A binder for this DUF4911 domain-containing protein from Clostridia faces a surface of mixed chemistry. Nonpolar side chains on its helices and loops lie among lysines and aspartates, so covering the hydrophobic patches also means accommodating the charges beside them. The binder here is a 125-residue nanobody, numbered sequentially rather than by an antibody scheme. All structures and binding outcomes below are computed predictions, not measurements.

Target: MPDPFCIPVQVSPNHIDVFNKILEAYDNLALVTAVDPGQGRLVVRVTPDTRKDTLKLLQHMPFPVEIME

Starting nanobody: QVQLVESGGGVVQTGDSLMLSCTVSGHTFGIKLMGWFRQTPRKQREFVAAIDTRDDSTIYGNSVKGRFTVSRDNAKNMVYLRMNSLKPEDTAVYFCAVFRIFRDSSGELQPSPYWGQGTQVTVSS

A model of the two together, with the target as the first chain:
């Protein structure tokens, strides 16, 4: 069952550490969980209040981020 | 606005060291992460290194880990990249970047990162 507050993303594996660090810089915005780090598959967990800002951040990342949903 | 100016690029030989500097000025409140990216004409921009302004923790791209060191000077709003054991593959334009968290008066989150103009590093064999 799709969860609108779980945003599956794909990044290059070598960008996972910087991706996490950028998200952490925005306190209380999102929680990142690795699904398959070898393939660069992550899930970004948000709340109703943080979803808009989190999507905006993902769209302005300095490297490719593919939103899988 | 935030202005970033890189310096320290140049032409060096394989095995040499080089240090890049980036001066950050203007509206510097809210900068949480400072770092370096690089680009060659044939490739997308590649992450090099970053430092967290809260605790000075660092992260590195896989291709530079163990050879490059990122650091900063809190008092001067500067970030540095020390590059050791340079290889021809390190030849690129190096860009300074900062991630600034700023909400305008309406509460709207402003886009990041902010970029410098870049400095050329050329490593000859």
């Amino acid at each position: 069952m799709p969860d609108p507050f779980c945003i599956p993303v794909q990044v290059s594996p070598n960008h996972i550490d910087v991706f996490n660090k950028i998200l952490e810089a925005y306190d209380n915005l999102a929680l990142v969980t690795a699904v398959d780090p070898g393939q660069g598959r992550l899930v970004v967990r948000v709340t109703p209040d943080t979803r808009k800002d989190t999507l905006k951040l993902l769209q302005h990342m300095p490297f490719p981020v593919e939103i899988m949903e | 606005q935030v202005q970033l100016v890189e310096s320290g690029g140049g032409v060096v030989q394989t095995g040499d060291s080089l240090m890049l500097s980036c001066t950050v000025s203007g509206h510097t409140f809210g900068i949480k992460l400072m770092g370096w990216f690089r680009q060659t004409p044939r490739k997308q921009r590649e992450f090099v290194a970053a430092i967290d302004t809260r605790d000075d923790s660092t992260i590195y791209g896989n291709s530079v880990k163990g050879r490059f060191t990122v650091s900063r000077d809190n008092a001067k709003n500067m970030v540095y990249l020390r590059m050791n054991s340079l290889k021809p593959e390190d030849t690129a334009v190096y860009f300074c970047a900062v991630f600034r968290i700023f909400r305008d008066s309406s509460g709207e989150l402003q886009p990041s990162p902010y970029w410098g103009q870049g400095t050329q590093v050329t490593v000859s064999s």

Initially, the nanobody's CDR1 and CDR2 loops gather around target Lys21, its CDR3 reaches from target Ile22 to Lys52 and His60, and its framework touches target Val18 and Pro62. Each mutant carries two nanobody substitutions and is compared with the baseline, the best design so far.

## Mutant 1: Arg103Phe/Glu108Ser

With Arg103Phe/Glu108Ser in CDR3, predicted affinity falls. In the baseline, Arg103 forms a salt bridge with target Asp53, while Glu108 pairs with target Lys52 and Lys56. The uncharged replacements only graze this helix, which suggests that losing its charge partners is costly.

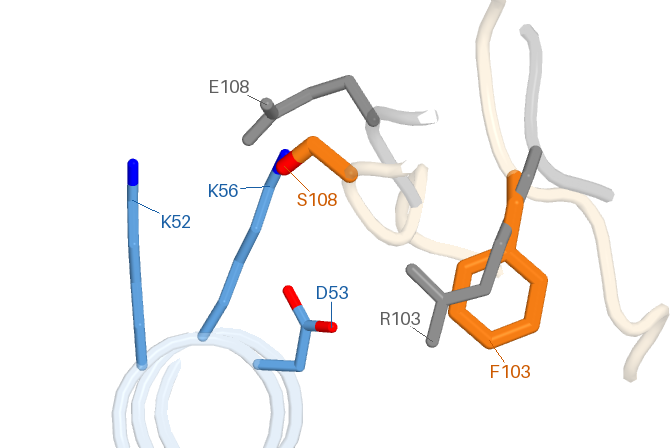
Arg103Phe/Glu108Ser near target Lys52, Asp53 and Lys56, with old side chains gray, new ones orange and target residues blue. Throughout, dashed lines are the polar contacts of just the one model drawn; the discussion ignores those that don't recur across predictions.

## Mutant 2: Lys32Pro/Glu108Tyr

Lys32Pro/Glu108Tyr also ranks lower. In CDR1, proline rests on target Ala25 as lysine did, but Tyr108 finds no lasting contact. The missing salt bridges are the visible loss, although proline may also constrain its loop.

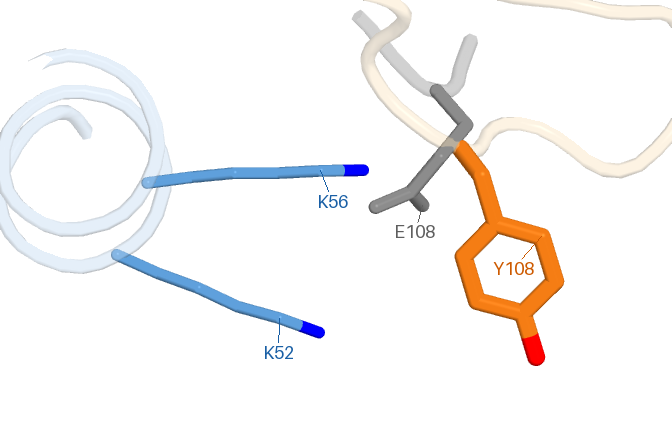
Glu108Tyr with target Lys52 and Lys56.

## Mutant 3: Phe99Tyr/Glu108Trp

Phe99Tyr/Glu108Trp leaves predicted binding about the same. Tyr99 in CDR3 keeps the packing on target Ile22 and Pro62 and adds a hydrogen bond to the target's His60 backbone. Trp108 gives up the salt bridges but lies against target Lys52. These new contacts may offset the lost charge pairs.

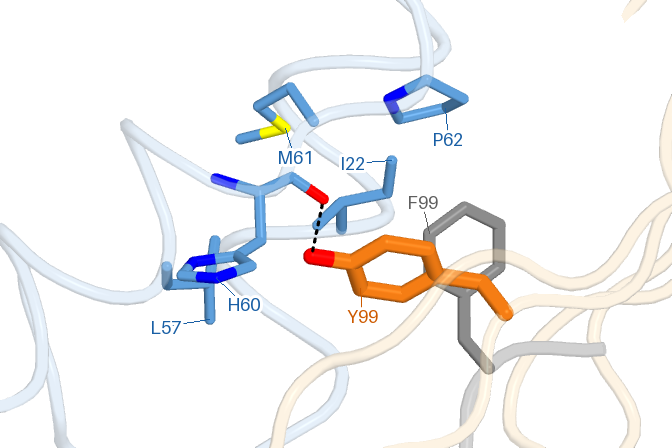
Phe99Tyr with target Ile22, Leu57, His60, Met61 and Pro62.

## Mutant 4: Arg103Phe/Glu108Asp

The predicted effect of Arg103Phe/Glu108Asp is negative. Asp108 keeps the charge but only brushes target Lys56, probably because it is one methylene shorter than glutamate. Phe103 again scarcely reaches target Asp53, and a new hydrogen bond from nanobody Ser112 to target Tyr26 does not compensate.

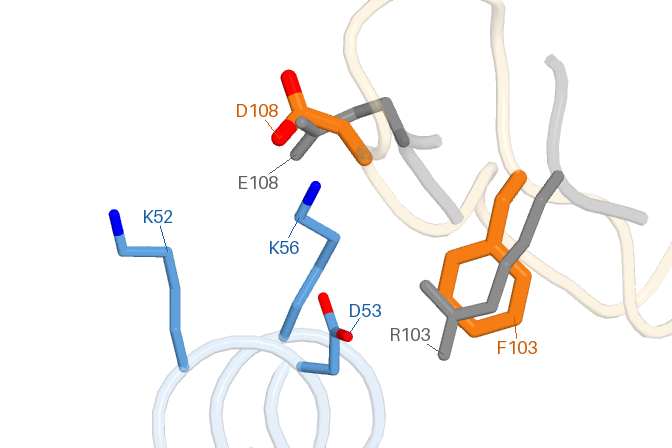
Arg103Phe/Glu108Asp with target Lys52, Asp53 and Lys56.

## Mutant 5: Arg54Lys/Ile101Phe

Arg54Lys/Ile101Phe ranks about level with the baseline. Lys54 in CDR2 drops the salt bridge to target Asp27, and Phe101 in CDR3 keeps target Tyr26 but leaves Ala25. Meanwhile, the backbone of nanobody Arg100 gains a hydrogen bond to target Tyr26. The lost bridge appears dispensable here.

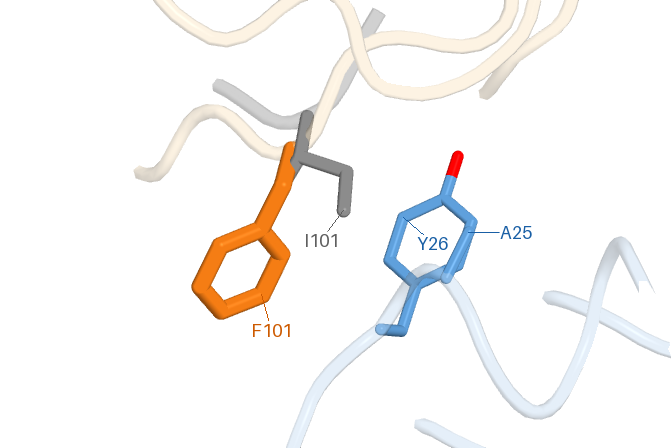
Ile101Phe with target Ala25 and Tyr26.

## Mutant 6: Ser57Gly/Arg103Gly

Predicted binding is much weaker for Ser57Gly/Arg103Gly. Removing these side chains eliminates a CDR2 hydrogen bond to target Lys21 and the CDR3 bridge to target Asp53. Nanobody Glu108 also loses target Lys52, and nanobody Leu109 loses target Tyr26. Glycine's flexibility may unsettle CDR3 beyond the substituted position.

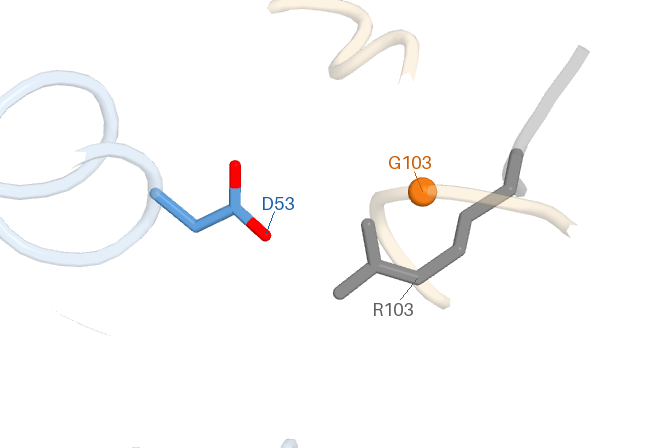
Arg103Gly with target Asp53.

## Mutant 7: Asp52Lys/Phe99Val

Asp52Lys/Phe99Val has essentially no predicted effect. The charge reversal in CDR2 exchanges a salt bridge with target Lys21 for one with target Glu24, while nanobody Leu33 and Ser57 also let go of that lysine. Val99 still packs on target Ile22 and Pro62. An alternative charge partner and retained nonpolar contact plausibly explain the tolerance.

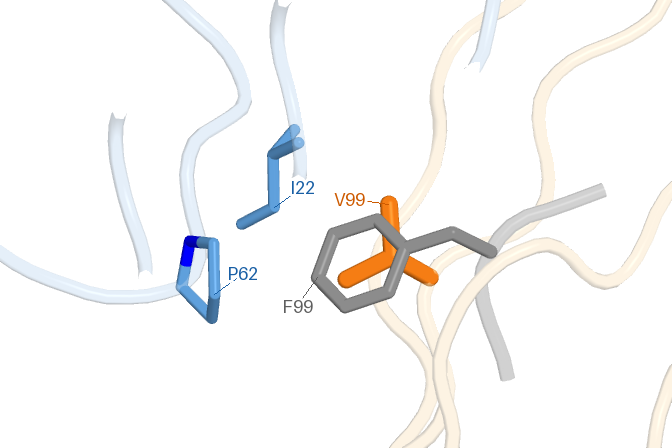
Phe99Val with target Ile22 and Pro62.

## Mutant 8: Leu109Tyr/Pro113Trp

With Leu109Tyr/Pro113Trp in CDR3, predicted affinity rises. Tyr109 leaves target Asp53 but preserves the packing on target Tyr26 and the backbone hydrogen bond to target Lys56. Where proline touched only target Pro62, Trp113 also covers Ile22 and hydrogen-bonds to the His60 backbone. Nanobody Phe99 shifts from target Pro62 toward Ala25, and the nanobody's Arg103 salt bridge disappears.

An indole offers both a broad nonpolar face and a hydrogen-bond donor, which may suit this patch, but neither substitution is tested alone. Both enter the baseline.

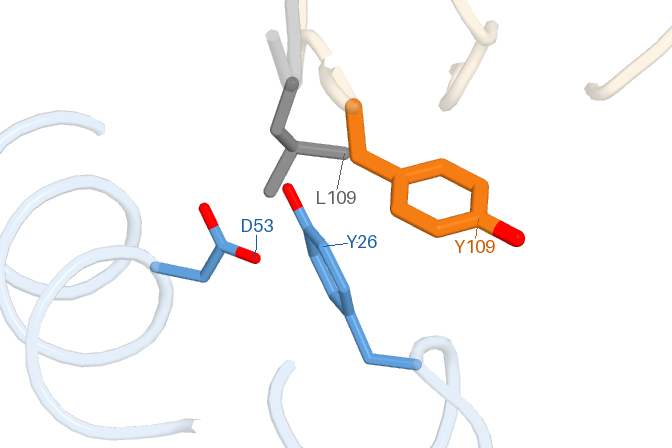
Leu109Tyr with target Tyr26 and Asp53.

## Mutant 9: Ser57His/Phe99Tyr

Ser57His/Phe99Tyr ranks far lower. His57 barely reaches target Lys21, to which serine was hydrogen-bonded, and nanobody Asp52 and Ile59 lose packing on target Lys21 and Val18, respectively. Tyr99 keeps target Ile22 and Leu57 but loses Ala25. It also lacks the hydrogen bond seen in mutant 3, perhaps because nanobody Trp113 now serves that backbone site. Either substitution could contribute.

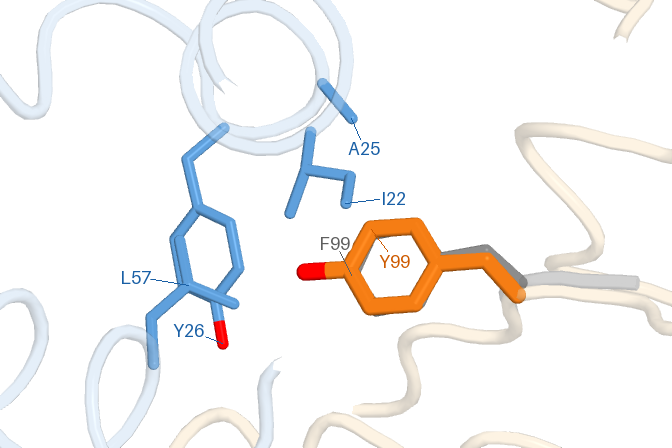
Phe99Tyr with target Ile22, Ala25, Tyr26 and Leu57.

## Mutant 10: Tyr109Trp/Pro111Lys

Predicted affinity falls sharply with Tyr109Trp/Pro111Lys. Trp109 retains none of the tyrosine's contacts. Pro111 lay against target Lys56, Leu57 and His60, whereas Lys111 touches target Leu57 and Tyr26. The nanobody's Glu108 bridges and Trp113 hydrogen bond vanish too, suggesting that this stretch of CDR3 no longer fits the helix.

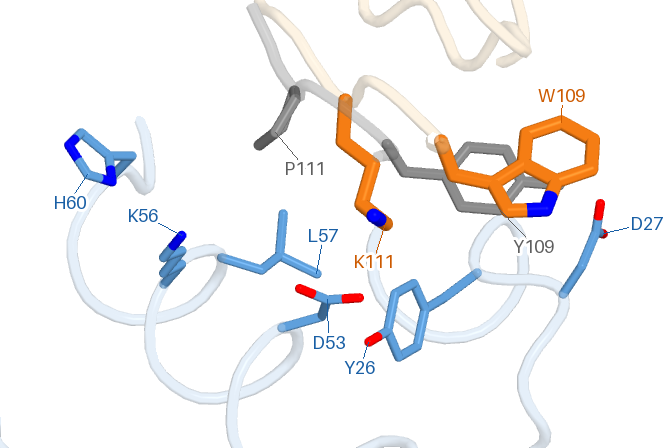
Tyr109Trp/Pro111Lys with target Tyr26, Asp27, Asp53, Lys56, Leu57 and His60.

## Mutant 11: Leu33Asp/Pro111Ser

Leu33Asp/Pro111Ser has a strongly negative predicted effect. Leu33 in CDR1 packed on target Lys21 and Ile22, but aspartate, poorly suited to nonpolar packing, holds neither. Ser111 leaves the helix to hydrogen-bond with target Tyr26. Nanobody Arg54 loses its polar contacts, and nanobody Lys32 comes close to the like-charged target Lys21. The new hydrogen bond seems a poor exchange for two packing sites.

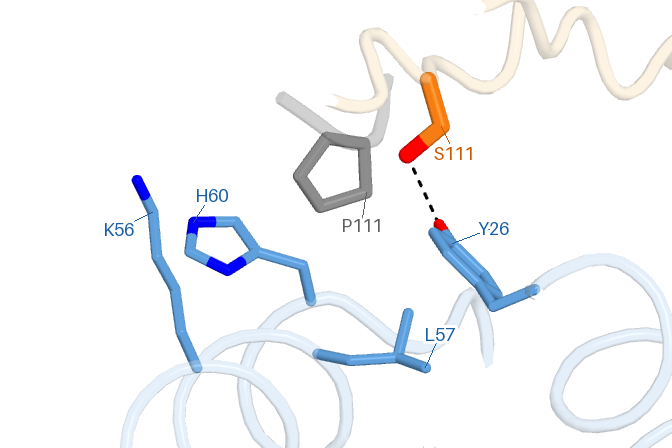
Pro111Ser with target Tyr26, Lys56, Leu57 and His60.

## Mutant 12: Asp52Leu/Tyr109Gly

For Asp52Leu/Tyr109Gly, predicted binding is weaker. Leu52 packs on target Lys21 but cannot pair with its charge, and nanobody Leu33 loses its packing. Gly109 has no ring to lay against target Tyr26, and its backbone hydrogen bond moves to that residue from target Lys56. Losses in both regions probably matter.

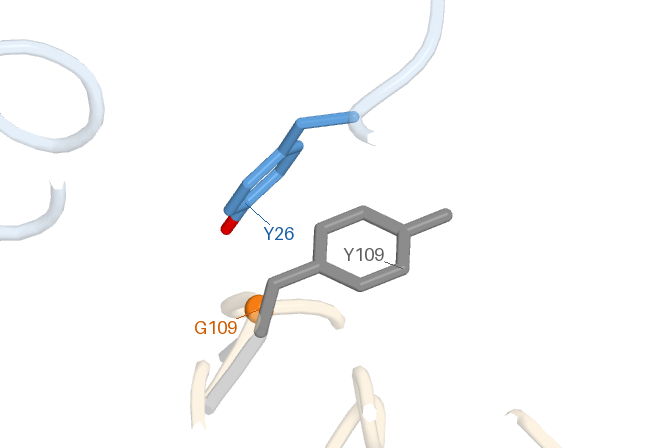
Tyr109Gly with target Tyr26.

## Mutant 13: Leu33Ala/Arg54Leu

Leu33Ala/Arg54Leu ranks far below the baseline. Ala33 no longer reaches target Lys21 or Ile22, and Leu54 loses arginine's links to target Asp27 and the Glu24 backbone. Since mutant 5 tolerates losing the Asp27 bridge, and mutant 11 also removes Leu33, suspicion falls on the missing leucine, though the pairing prevents a firm assignment.

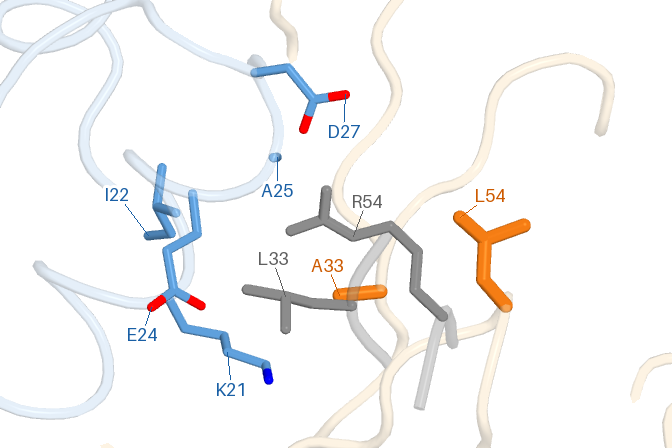
Leu33Ala/Arg54Leu with target Lys21, Ile22, Glu24, Ala25 and Asp27.

## Mutant 14: Arg54His/Trp113Tyr

Arg54His/Trp113Tyr lowers predicted affinity. His54 makes no persistent contact. Tyr113 packs on target His60 and Pro62 but lacks tryptophan's contact with Ile22 and its hydrogen bond, while nanobody Pro111 slips off target Lys56 and His60. The result is consistent with a need for indole's particular shape and donor position.

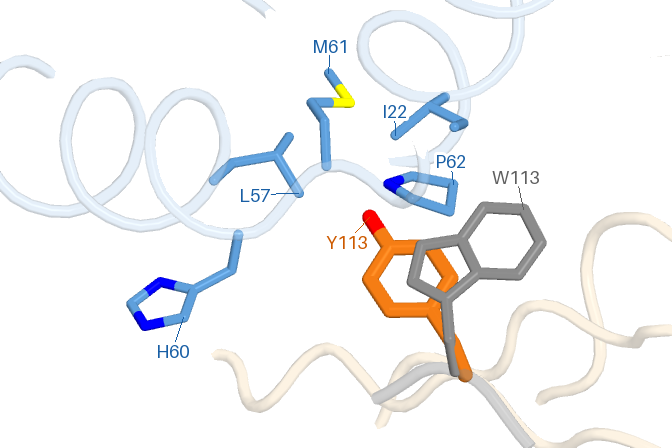
Trp113Tyr with target Ile22, Leu57, His60, Met61 and Pro62.

## Mutant 15: Gly30Asp/Ile101Leu

The predicted effect of Gly30Asp/Ile101Leu is positive. Position 30 in CDR1 has no steady contact before or after, and Leu101 packs on target Ala25 and Tyr26 just as isoleucine did. The contacts do not explain the gain. Both substitutions are carried forward.

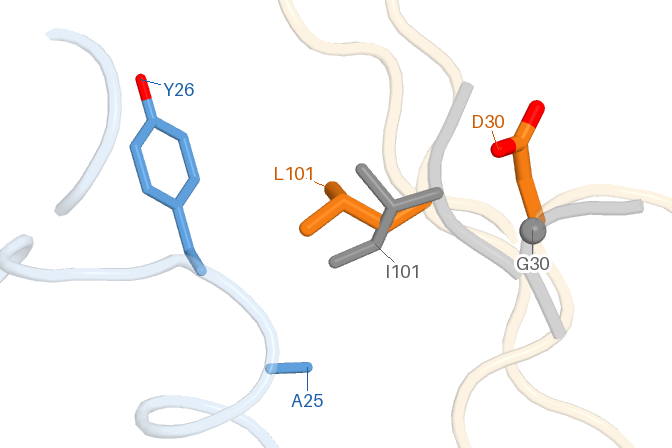
Gly30Asp/Ile101Leu with target Ala25 and Tyr26.

## Mutant 16: Ile59Leu/Phe99Trp

Predicted binding weakens with Ile59Leu/Phe99Trp. Leu59 in CDR2 retains the packing on target Asp17, Val18 and Lys21, while Trp99 trades target Leu57 for Tyr26. Nanobody Asp55 gains a bridge to target Lys21, but nanobody Arg54 and Glu108 lose theirs to target Asp27 and Lys56. The larger ring may displace the surrounding loops.

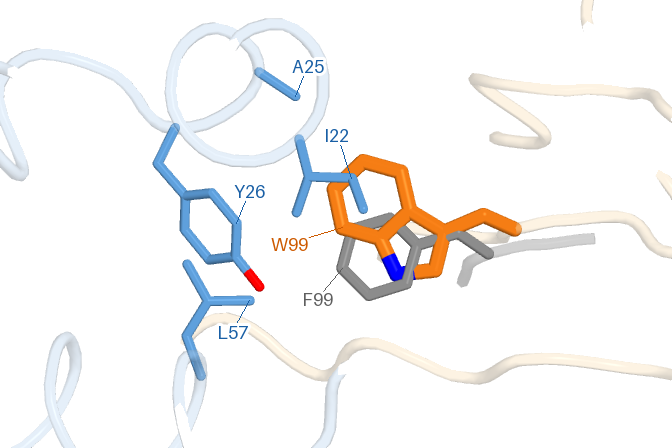
Phe99Trp with target Ile22, Ala25, Tyr26 and Leu57.

## Mutant 17: Asp52Trp/Pro111Tyr

Asp52Trp/Pro111Tyr brings a large fall in predicted affinity. Trp52 spreads over target Lys21, Glu24 and Ala25 but forms no salt bridge. Tyr111 gains target Tyr26 and a hydrogen bond to His60, yet loses Leu57. Nanobody Glu108 and Tyr109 both lose their polar links to target Lys56. The added bulk apparently disturbs more than it supplies.

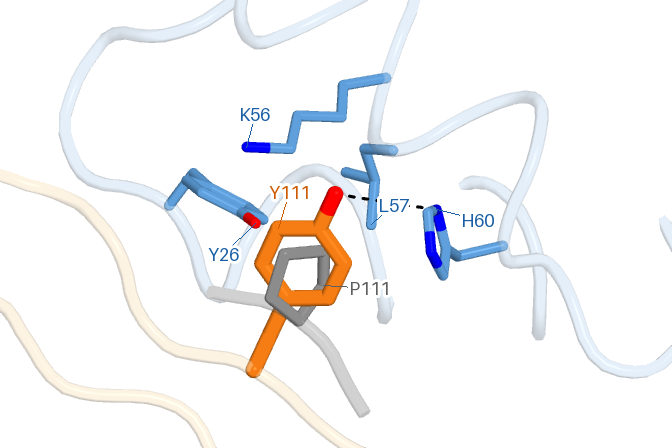
Pro111Tyr with target Tyr26, Lys56, Leu57 and His60.

## Mutant 18: Asp56Gly/Arg103Tyr

Asp56Gly/Arg103Tyr ranks higher. Position 56 in CDR2 stays off the target. Arg103 has no steady partner in this baseline, whereas Tyr103 packs on target Asp53 and hydrogen-bonds to it, using a hydroxyl that phenylalanine lacks. Elsewhere, nanobody Lys32 and Asp52 engage target Tyr26, nanobody Asp55 pairs with target Lys21, and the nanobody's Arg54 bridge is lost.

Tyrosine offers the direct explanation, but glycine may help by letting CDR2 adjust. Both join the baseline.

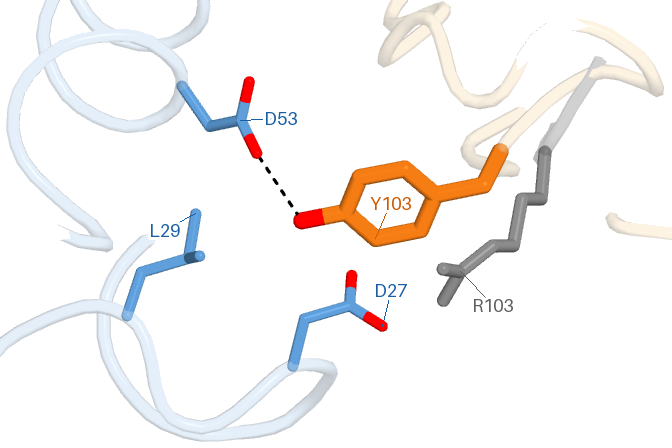
Arg103Tyr with target Asp27, Leu29 and Asp53.

## Mutant 19: Glu108Asn/Tyr109Asp

With Glu108Asn/Tyr109Asp, predicted binding is far weaker. Glu108 paired with target Lys52. In this baseline, Tyr109 packs among target Asp27, Leu29, Asp53 and Leu57, with hydrogen bonds to Asp27 and Lys56. Neither replacement keeps a steady contact. Aspartate at 109 removes the ring and is probably repelled by the two target carboxylates.

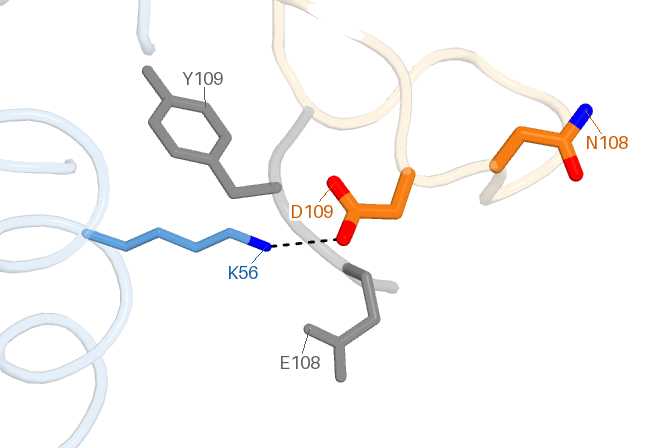
Glu108Asn/Tyr109Asp with target Lys56, the old nanobody overlaid on the new pose.

## The resulting design

The best design is mutant 18, which carries Gly30Asp/Asp56Gly/Ile101Leu/Arg103Tyr/Leu109Tyr/Pro113Trp. It ranks far higher than the starting nanobody, and its interface is predicted with confidence.

Final nanobody: QVQLVESGGGVVQTGDSLMLSCTVSGHTFDIKLMGWFRQTPRKQREFVAAIDTRDGSTIYGNSVKGRFTVSRDNAKNMVYLRMNSLKPEDTAVYFCAVFRLFYDSSGEYQPSWYWGQGTQVTVSS

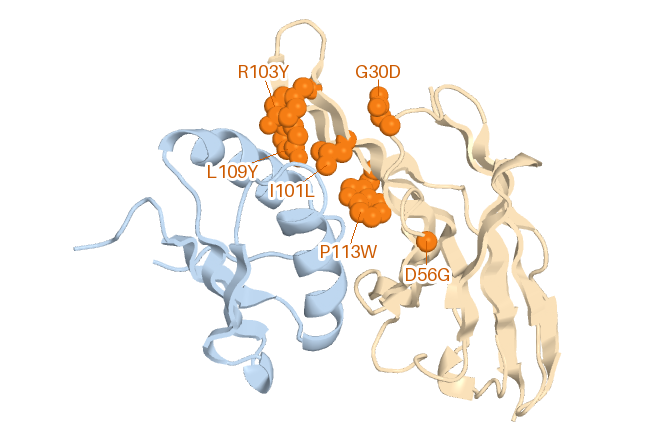
The final complex, with the target pale blue, the nanobody pale orange and side chains that differ from the start as orange spheres.

## What the target asks of a binder

The predictions favor a CDR3 that combines packing with well-placed hydrogen bonds: Tyr103 at target Asp53, Tyr109 between target Asp27 and Leu57, and Trp113 at target Pro62 and the His60 backbone. Compact Pro111 fits against target Lys56, Leu57 and His60, and Glu108 has the reach to pair with target Lys52.

Nonpolar side chains are favored at nanobody positions 33 and 99, over target Ile22, and at 101, over target Tyr26. Nanobody Asp52, Asp55 and Ser57 supply polar partners for target Lys21, with Ile59 packing alongside. The framework contributes Phe47 at target Val18, and Phe37 and Trp115 at target Pro62. The nanobody's Arg54 salt bridge appears optional.

The models argue against shrinking or charging Leu33, replacing Pro111 or Ser57, placing glycine, aspartate or tryptophan at 109, and leaving position 52 without a charge. Because every mutant changes two residues, these preferences remain inferences about individual positions.